Design review of a minibinder against a VapC family toxin

The target is a type II toxin-antitoxin system VapC family toxin from Verrucomicrobiota, and the sequence used here may be one domain of it. Toxins of this family are typically ribonucleases held in check by a partner antitoxin. The site chosen for binding poses a mixed chemical problem. Hydrophobic side chains, including a tryptophan, several valines and leucines and two methionines, offer surface that a binder can cover. Around and between them sit arginine, lysine, glutamate and aspartate, which reward a matching charge and penalize a careless one. A binder has to satisfy both kinds of surface at once, and it has to do so from a small frame of 64 residues.

Target sequence: MTVVLDTNAYSEWVRDGLWAEEIETATLLVIPAPVLGELRDGFLKGTRAAMNEKVLSALLESTMVAVASIGESTTHHYARFKNELRKMGKPIPTNDIWIAAIAHEVGGILLTSDAHFKYLPQVKTKLR

Starting minibinder sequence: MTPAEVLEAPDPDVSPLAFLKRPIREIVTSDADDEELEAELADLRELTAYFNERRERRRRRRRR

Predicted structure:
Amino acid sequence: MTVVLDTNAYSEWVRDGLWAEEIETATLLVIPAPVLGELRDGFLKGTRAAMNEKVLSALLESTMVAVASIGESTTHHYARFKNELRKMGKPIPTNDIWIAAIAHEVGGILLTSDAHFKYLPQVKTKLR
Amino acid sequence: MTPAEVLEAPDPDVSPLAFLKRPIREIVTSDADDEELEAELADLRELTAYFNERRERRRRRRRR
């Protein structure tokens, strides 16, 4: 089972232990590149940037953790999802569309607290 | 659970990510300054490396 984290799910897991059951039963934990960007932006705004980066970097050294990049095949999912959301009148932030496209492409279950992802039912989600 | 306790545990079915959770949380939620947490960070990195090597060893045996 592959699970995919959005930005809040990473923070909730490392600080509060939320999502622990889902993460601990996964064979692969995927962090989308847009999520890494958001995490690192948040680290730089806070007071613990160096330590938070070191923790993230240590986690990324695990072979059970993978970073998923935006590739050419990802752009087809992104465009289709964006057009579907536009037709519904339900736009979501651009980074969330990329996160959804990556989660779909890797066939993972997206762990999220953001109900926006319900508008894309083809993306497997665990909503809290 | 300390890294030493984890390394001596005989249960290969427990996810490596279960063992990283507590060290990560202790670092992220600590009030200690970064210098005081370097030993905990080093422990986290050693634990990660241990499970990577154990996982790679298992993959080699299965590939034949």

Two binder helices and the loop between them made the starting interface. On the first of these helices, Leu17 lay against the target's Ile23 and Leu29, Lys21 formed a salt bridge with the target's Glu24, and Ile24 and Ile27 covered the target's Val55, with Val14 and Met51 to either side. On the second, Leu37 met the target's Met51, Leu44 met its Ala58, and Glu38 and Arg45 paired with its Lys54 and Glu61. Farther along, Asn52 and Arg55 hydrogen-bonded around the target's Thr63. All structures and outcomes here are computed: each effect is a structure prediction model's judgement of the interface, and no experiment has confirmed any of them.

The first mutant changed arginine 45 to serine. In the starting design, Arg45 sat on the second contact helix and made a salt bridge with the target's Glu61. The mutant ranked far worse, and the starting design remained the running best. The model no longer placed the binder dependably, so no replacement contacts can be read. A likely reason is that serine carries no charge and is too short to stand in for arginine opposite a glutamate.

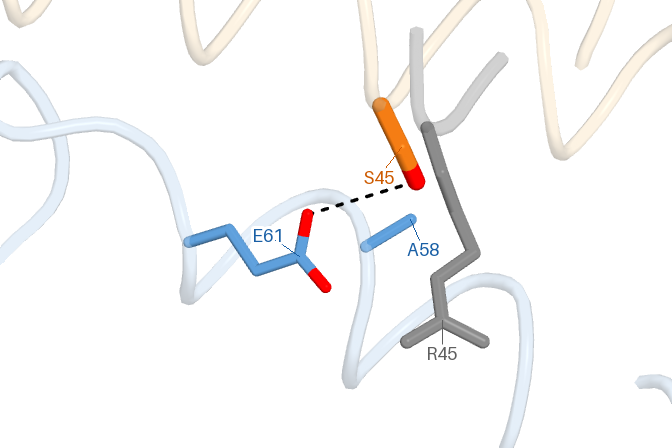
Arginine 45 to serine, with the old side chain in gray, the new one in orange and the target's Ala58 and Glu61 in blue. These views use one predicted model apiece and draw its polar contacts as dashes; the text follows the consensus of the predictions, so the two can differ.

The next mutant carried four substitutions: serine 15 to histidine, proline 16 to glutamate, serine 30 to glutamate and threonine 48 to glutamine. Ser15 had touched the target's Glu24, Pro16 its Met64, and Thr48 its Glu61 and Ser62, while Ser30 gave a backbone hydrogen bond to Arg48. This combination was predicted to bind much more weakly, and none of it was kept. Again the model found no reliable placement. Glutamate 16 would have set a charge toward hydrophobic Met64, which may have hurt, but the four effects cannot be separated.

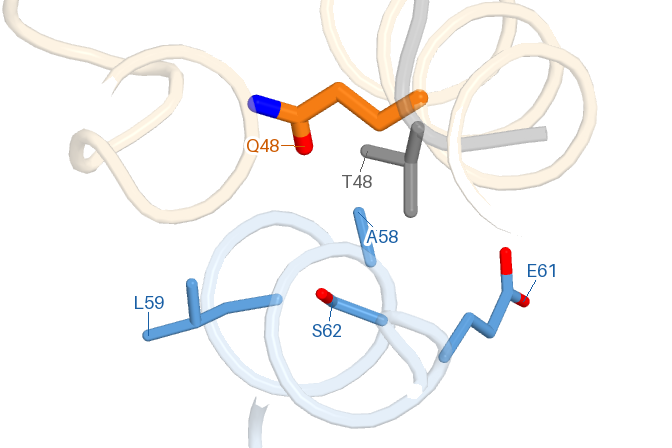
Threonine 48 to glutamine, laid onto the earlier design's pose, near the target's Ala58, Leu59, Glu61 and Ser62.

Glutamate 38 to phenylalanine came next, as a single substitution. Glu38 had formed a salt bridge with the target's Lys54. The mutant ranked far worse than the starting design, which stayed in place. No trustworthy contacts came out of the prediction. The probable cause is the loss of a negative charge opposite a lysine, which an aromatic ring does not replace.

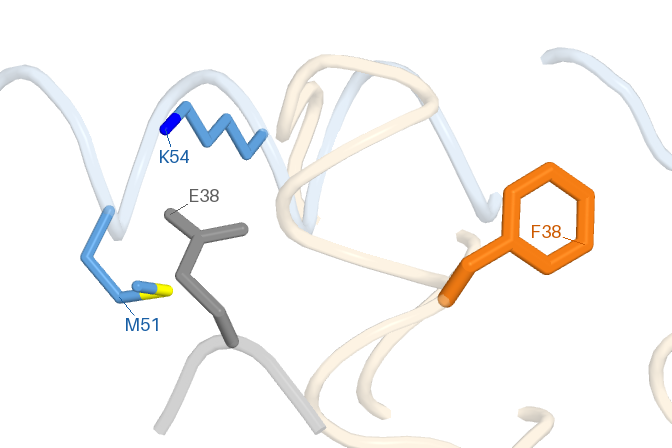
Glutamate 38 to phenylalanine, laid onto the earlier design's pose, beside the target's Met51 and Lys54.

Another mutant of the starting design combined leucine 17 to phenylalanine, alanine 18 to lysine, lysine 21 to arginine and arginine 55 to glutamine. The old Leu17 touched the target's Ile23 and Leu29, Ala18 touched Glu24, Lys21 bridged to Glu24, and Arg55 hydrogen-bonded to Thr63 and lay against Met64. It ranked better, and all four substitutions were carried forward. Phe17 kept its earlier partners and added the target's Trp13, Met64 and Val65. Arg21 moved to Trp13, Val14 and Gly17, with a side-chain hydrogen bond to the backbone of Val14. Lys18 still met Glu24, Ser15 gained a hydrogen bond to that residue's backbone, and Gln55 kept only a light touch on Thr63 and Met64. The larger aromatic surface at position 17 plausibly helped, although no single substitution was isolated.

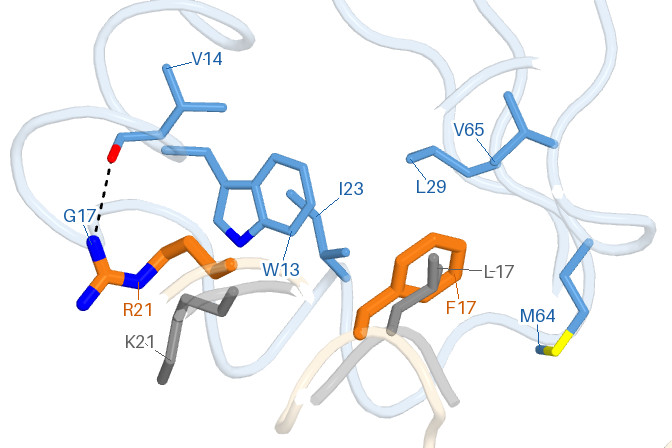
Leucine 17 to phenylalanine and lysine 21 to arginine, near the target's Trp13, Val14, Gly17, Ile23, Leu29, Met64 and Val65.

On this new background, a mutant changed proline 16 to alanine, valine 28 to alanine, leucine 37 to phenylalanine and glutamate 38 to serine. Pro16 touched the target's Met64, Val28 its Val55 and Leu37 its Met51, while Glu38 held the salt bridge with Lys54. The result was predicted to bind far more weakly than the running best, which was left unchanged. The interface could not be placed with any assurance. Serine 38 gave up the charge facing Lys54, a plausible contributor among four simultaneous changes.

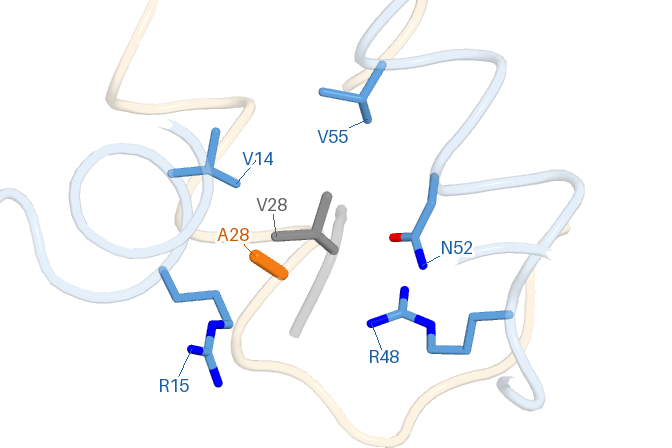
Valine 28 to alanine, near the target's Val14, Arg15, Arg48, Asn52 and Val55.

Arginine 25 to methionine and leucine 37 to glutamine were then tried together. Arg25 had lain against the target's Val14 and Arg15, and Leu37 against its Met51. This mutant ranked worse, so neither substitution was adopted. Met25 made only faint contact with Val14 and Arg15, while Gln37 still reached Met51. Elsewhere, Thr29 met Arg15, but Asp34 lost both its salt bridge with Arg48 and its contact with Met51. A polar glutamine is probably a poorer match for Met51 than leucine, though the pair was not tested apart.

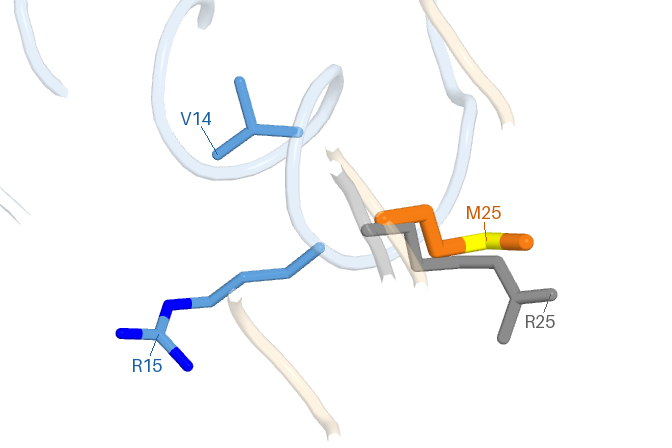
Arginine 25 to methionine, beside the target's Val14 and Arg15.

A further pair was aspartate 31 to serine with leucine 37 to valine. Asp31, in the loop, had only a marginal contact with the target's Arg48; Leu37 rested on Met51. Against the running best, this mutant was predicted to bind more weakly, and it was set aside. Both new residues kept the old partners. The losses appeared elsewhere: Arg21 left Trp13, Val28 left Val55, and Asp34 lost its salt bridge with Arg48. Valine is smaller than leucine and may have filled the space by Met51 less well, but the contribution of serine 31 is unknown.

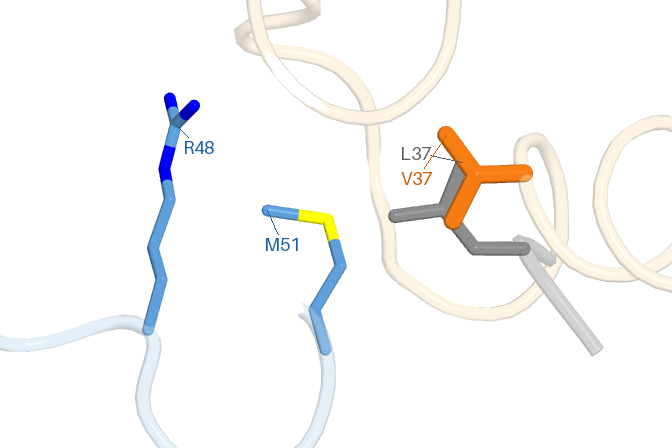
Leucine 37 to valine, near the target's Arg48 and Met51.

Lysine 18 to phenylalanine and leucine 44 to methionine formed the next mutant. Lys18 had touched the target's Glu24, and Leu44 had covered its Val55 and Ala58. The outcome was far worse, leaving the running best as it was. No dependable pose emerged. Phenylalanine 18 removed a positive charge near Glu24, which may have mattered; methionine 44 remained hydrophobic, so polarity alone does not explain any part it played.

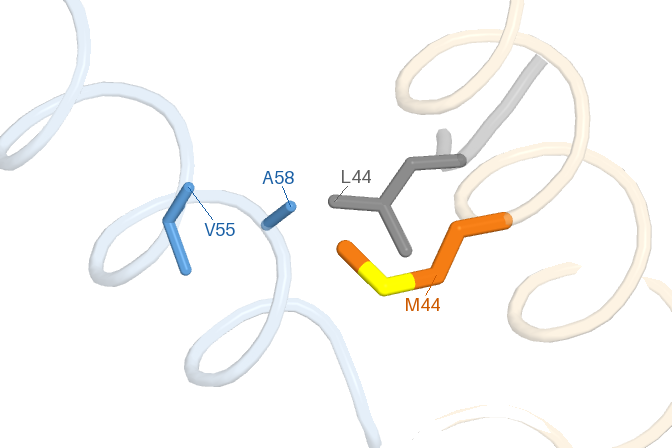
Leucine 44 to methionine, near the target's Val55 and Ala58.

Position 38 was revisited with glutamate 38 to tryptophan alone, again replacing the residue that bridged to the target's Lys54. The mutant ranked far worse and was not kept. Here the contacts could be read: Trp38 lay against Lys54 without the salt bridge, and Asp34 lost its contacts with Arg48 and Met51. Two gains, a backbone hydrogen bond from Ile27 to Arg48 and a salt bridge from Arg45 to Glu61, did not make up the difference. As with phenylalanine, the missing negative charge is the simplest explanation.

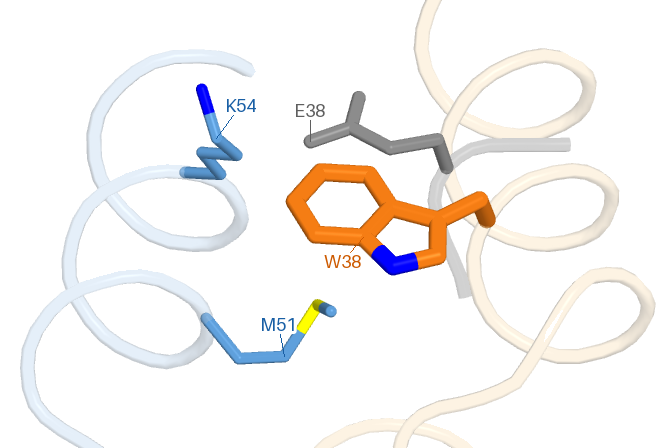
Glutamate 38 to tryptophan, beside the target's Met51 and Lys54.

Leucine 37 to glutamate was tested as a single substitution, replacing the side chain that covered the target's Met51. It was predicted to bind much more weakly, and leucine stayed. The model gave no reliable arrangement to inspect. Putting a charged group where a hydrophobic one had met methionine is the likely fault.

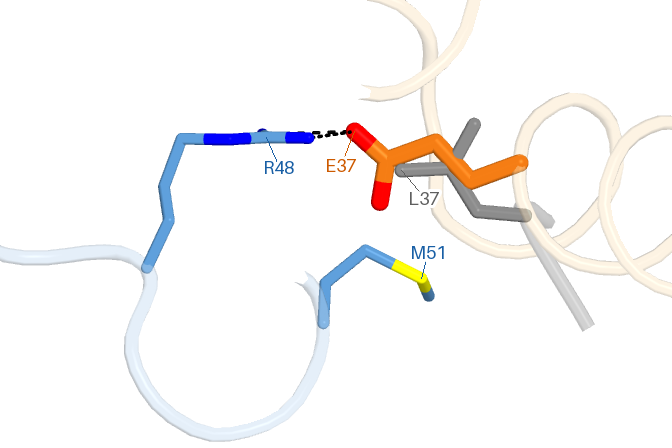
Leucine 37 to glutamate, near the target's Arg48 and Met51.

Leucine 44 to alanine, also alone, cut back the side chain that had lain on the target's Val55 and Ala58. This mutant ranked far worse than the running best, which was retained. Ala44 kept no steady contact with the target. Arg45 regained a salt bridge with Glu61, yet that did not rescue the prediction. Alanine was probably too small to cover this hydrophobic patch.

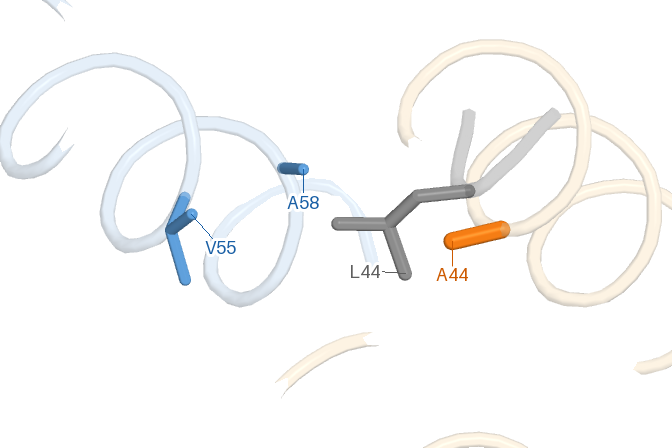
Leucine 44 to alanine, near the target's Val55 and Ala58.

Then came threonine 48 to valine, by itself. Thr48 had rested against the target's Glu61 and Ser62. The mutant ranked better, and valine 48 was carried forward. Val48 touched the same two residues, and Val28 gained a contact with Val14. The contacts at position 48 do not explain the improvement; exchanging a hydroxyl for a more hydrophobic group may have helped.

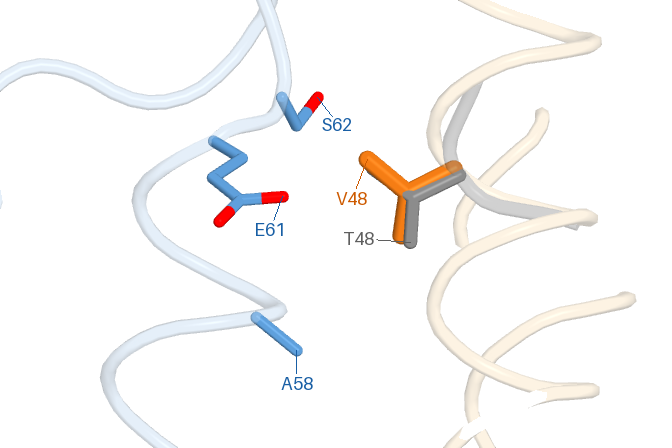
Threonine 48 to valine, near the target's Ala58, Glu61 and Ser62.

With valine 48 in place, the following mutant paired isoleucine 24 to methionine with isoleucine 27 to leucine. Ile24 had covered the target's Val14 and Val55, and Ile27 its Met51 and Val55. Predicted binding was tighter, and both substitutions joined the running best. Met24 kept its partners and added Tyr10, Trp13 and Leu59; Leu27 kept its own and gained a backbone hydrogen bond to Arg48. Phe17 also reached Leu59, and Arg21 restored contact with Val14. In exchange, Val28 lost its contact with Val14 and its backbone hydrogen bond to Arg15, and Leu41 lost Val55. Methionine's longer, hydrophobic side chain probably accounts for the wider reach at position 24, but the two substitutions were never separated.

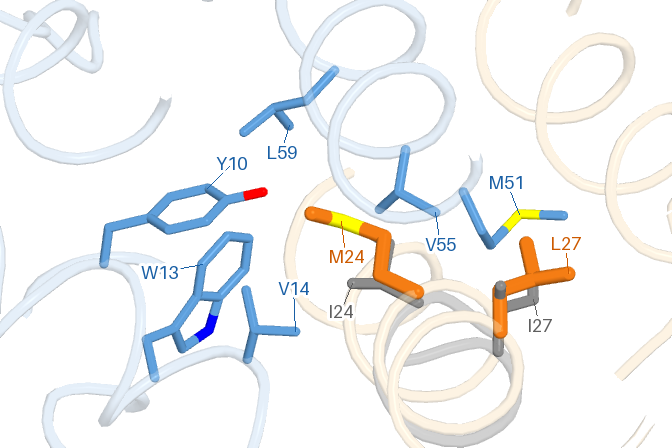
Isoleucine 24 to methionine and isoleucine 27 to leucine, near the target's Tyr10, Trp13, Val14, Met51, Val55 and Leu59.

Arginine 61 to alanine examined the arginine-rich tail of the second contact helix, where Arg61 had no steady contact with the target. The mutant ranked about level with the running best, and the arginine was retained. Ala61 had no steady contact either, which fits the lack of effect.

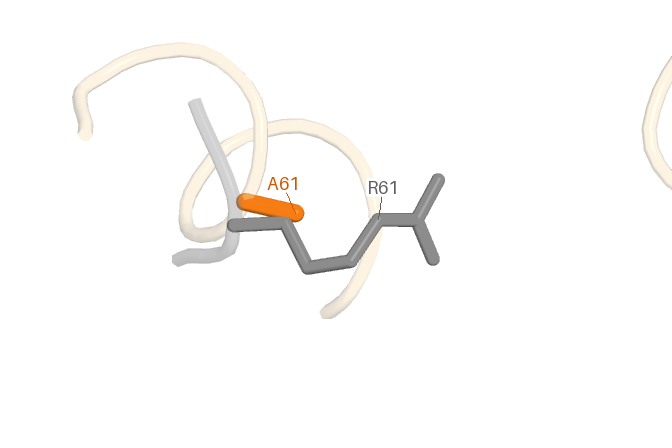
Arginine 61 to alanine, at a position with no target residue close enough to draw.

Another pair joined phenylalanine 17 to leucine with asparagine 52 to serine. Phe17 touched the target's Trp13, Ile23, Leu29, Leu59, Met64 and Val65. Asn52 touched Ser62 and Thr63, with side-chain hydrogen bonds to Thr63 and to the backbones of Glu61 and Thr63. The double mutant ranked worse and was dropped. Leu17 retained only Ile23, Leu29 and Met64, while Ser52 retained only its hydrogen bond to the backbone of Thr63. Both replacements were smaller and covered less of the target, a probable reason that does not apportion the loss.

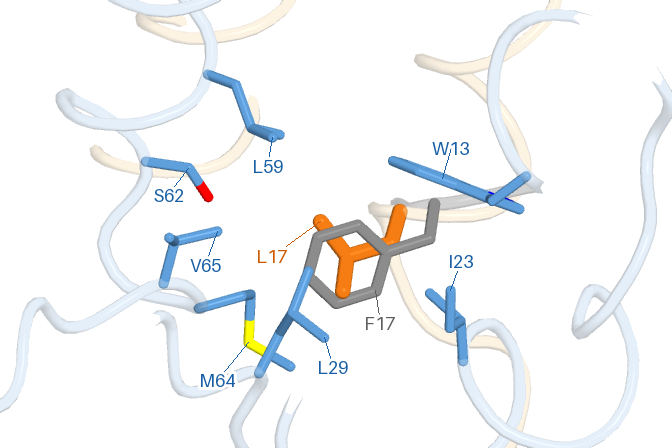
Phenylalanine 17 to leucine, near the target's Trp13, Ile23, Leu29, Leu59, Ser62, Met64 and Val65.

Leucine at position 17 returned in a mutant with lysine 18 to arginine, leucine 27 to tyrosine and serine 30 to tyrosine. Beyond the wide contact of Phe17, the old residues supplied Lys18 against the target's Glu24, Leu27 against Met51 and Val55, and backbone hydrogen bonds from Leu27 and Ser30 to Arg48. It ranked far worse, so the running best did not change. There was no dependable placement to read. Arginine 18 preserved the positive charge, so charge loss there is not the reason; the bulk of two new tyrosines may be.

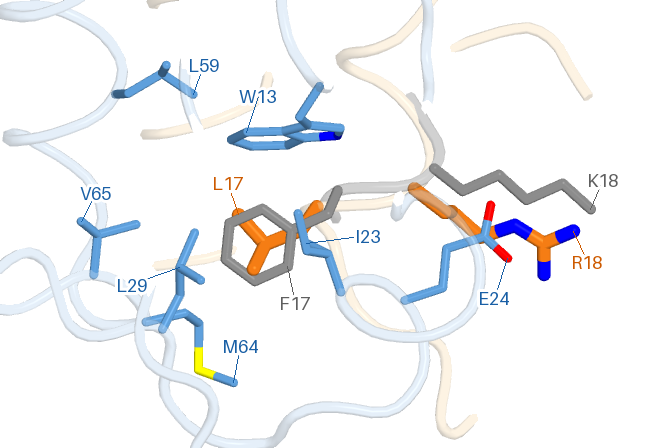
Phenylalanine 17 to leucine and lysine 18 to arginine, near the target's Trp13, Ile23, Glu24, Leu29, Leu59, Met64 and Val65.

One more mutant combined arginine 25 to phenylalanine, leucine 27 to alanine, aspartate 34 to methionine and valine 48 to alanine. Arg25 had lain on the target's Val14 and Arg15, Leu27 on Met51 and Val55, Asp34 on Met51, and Val48 on Glu61 and Ser62. The prediction was much weaker binding, and none of the four was kept. No steady pose remained. Alanine at 27 and 48 gave up hydrophobic surface, which plausibly contributed, but the set cannot be untangled.

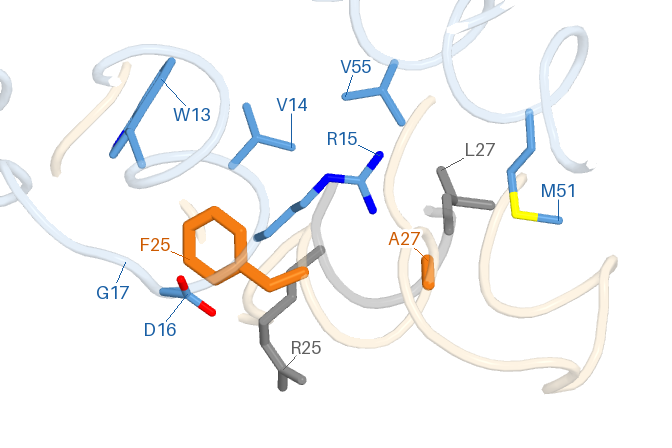
Arginine 25 to phenylalanine and leucine 27 to alanine, near the target's Trp13, Val14, Arg15, Asp16, Gly17, Met51 and Val55.

The overall best was therefore the mutant that introduced methionine 24 and leucine 27, on top of phenylalanine 17, lysine 18, arginine 21, glutamine 55 and valine 48. It ranked far better than the starting design, and its computed interface was a confident one.

Final minibinder sequence: MTPAEVLEAPDPDVSPFKFLRRPMRELVTSDADDEELEAELADLRELVAYFNERQERRRRRRRR

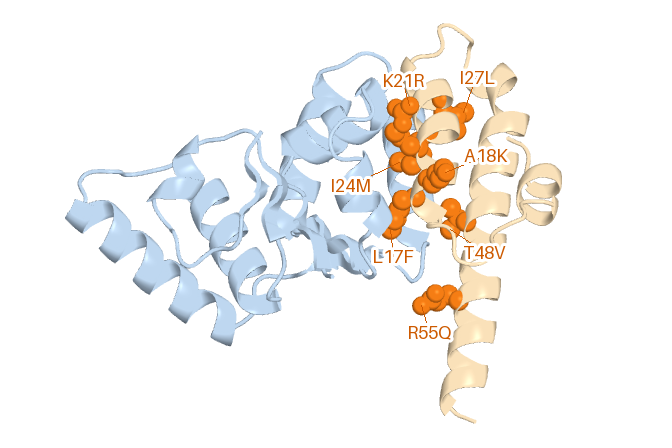
The whole final complex, with the target in pale blue, the binder in pale orange and the side chains that differ from the start as orange spheres.

What the predictions favor for this target is a hydrophobic core on two helices, edged by well-placed charge. On the first helix, position 17 appeared to want a broad aromatic side chain over the target's Trp13, Ile23, Leu29 and Met64, and positions 24 and 27 did best with methionine and leucine over Val14, Met51 and Val55. These preferences come from combined substitutions and stay tentative. Lysine 18 near Glu24 and arginine 21 near Trp13 and Val14 were part of an improved set, without proof that either was needed.

On the second helix the evidence was firmer in places. Leucine 44 should keep its bulk over Val55 and Ala58, since alanine alone was heavily penalized. Leucine 37 suited Met51: glutamate alone ranked far worse, and valine, glutamine and phenylalanine appeared only in losing combinations. Glutamate 38 should stay, because neither aromatic replacement was tolerated, even though its salt bridge with Lys54 was not among the final contacts. Arginine 45 also merits keeping: serine alone failed in the starting design, although the bridge to Glu61 came and went. Valine was favored over threonine at 48, and asparagine 52 supplied hydrogen bonds around Thr63 that serine only partly kept.

The things to avoid are charge against Met51, shortened side chains over Val55 and Ala58, and loss of the negative charge at position 38. Loop position 30 contributed through its backbone, and the larger residues tried there appeared only in failed groups, so serine is the cautious choice. Arginine 61 had no visible role and looks free to change.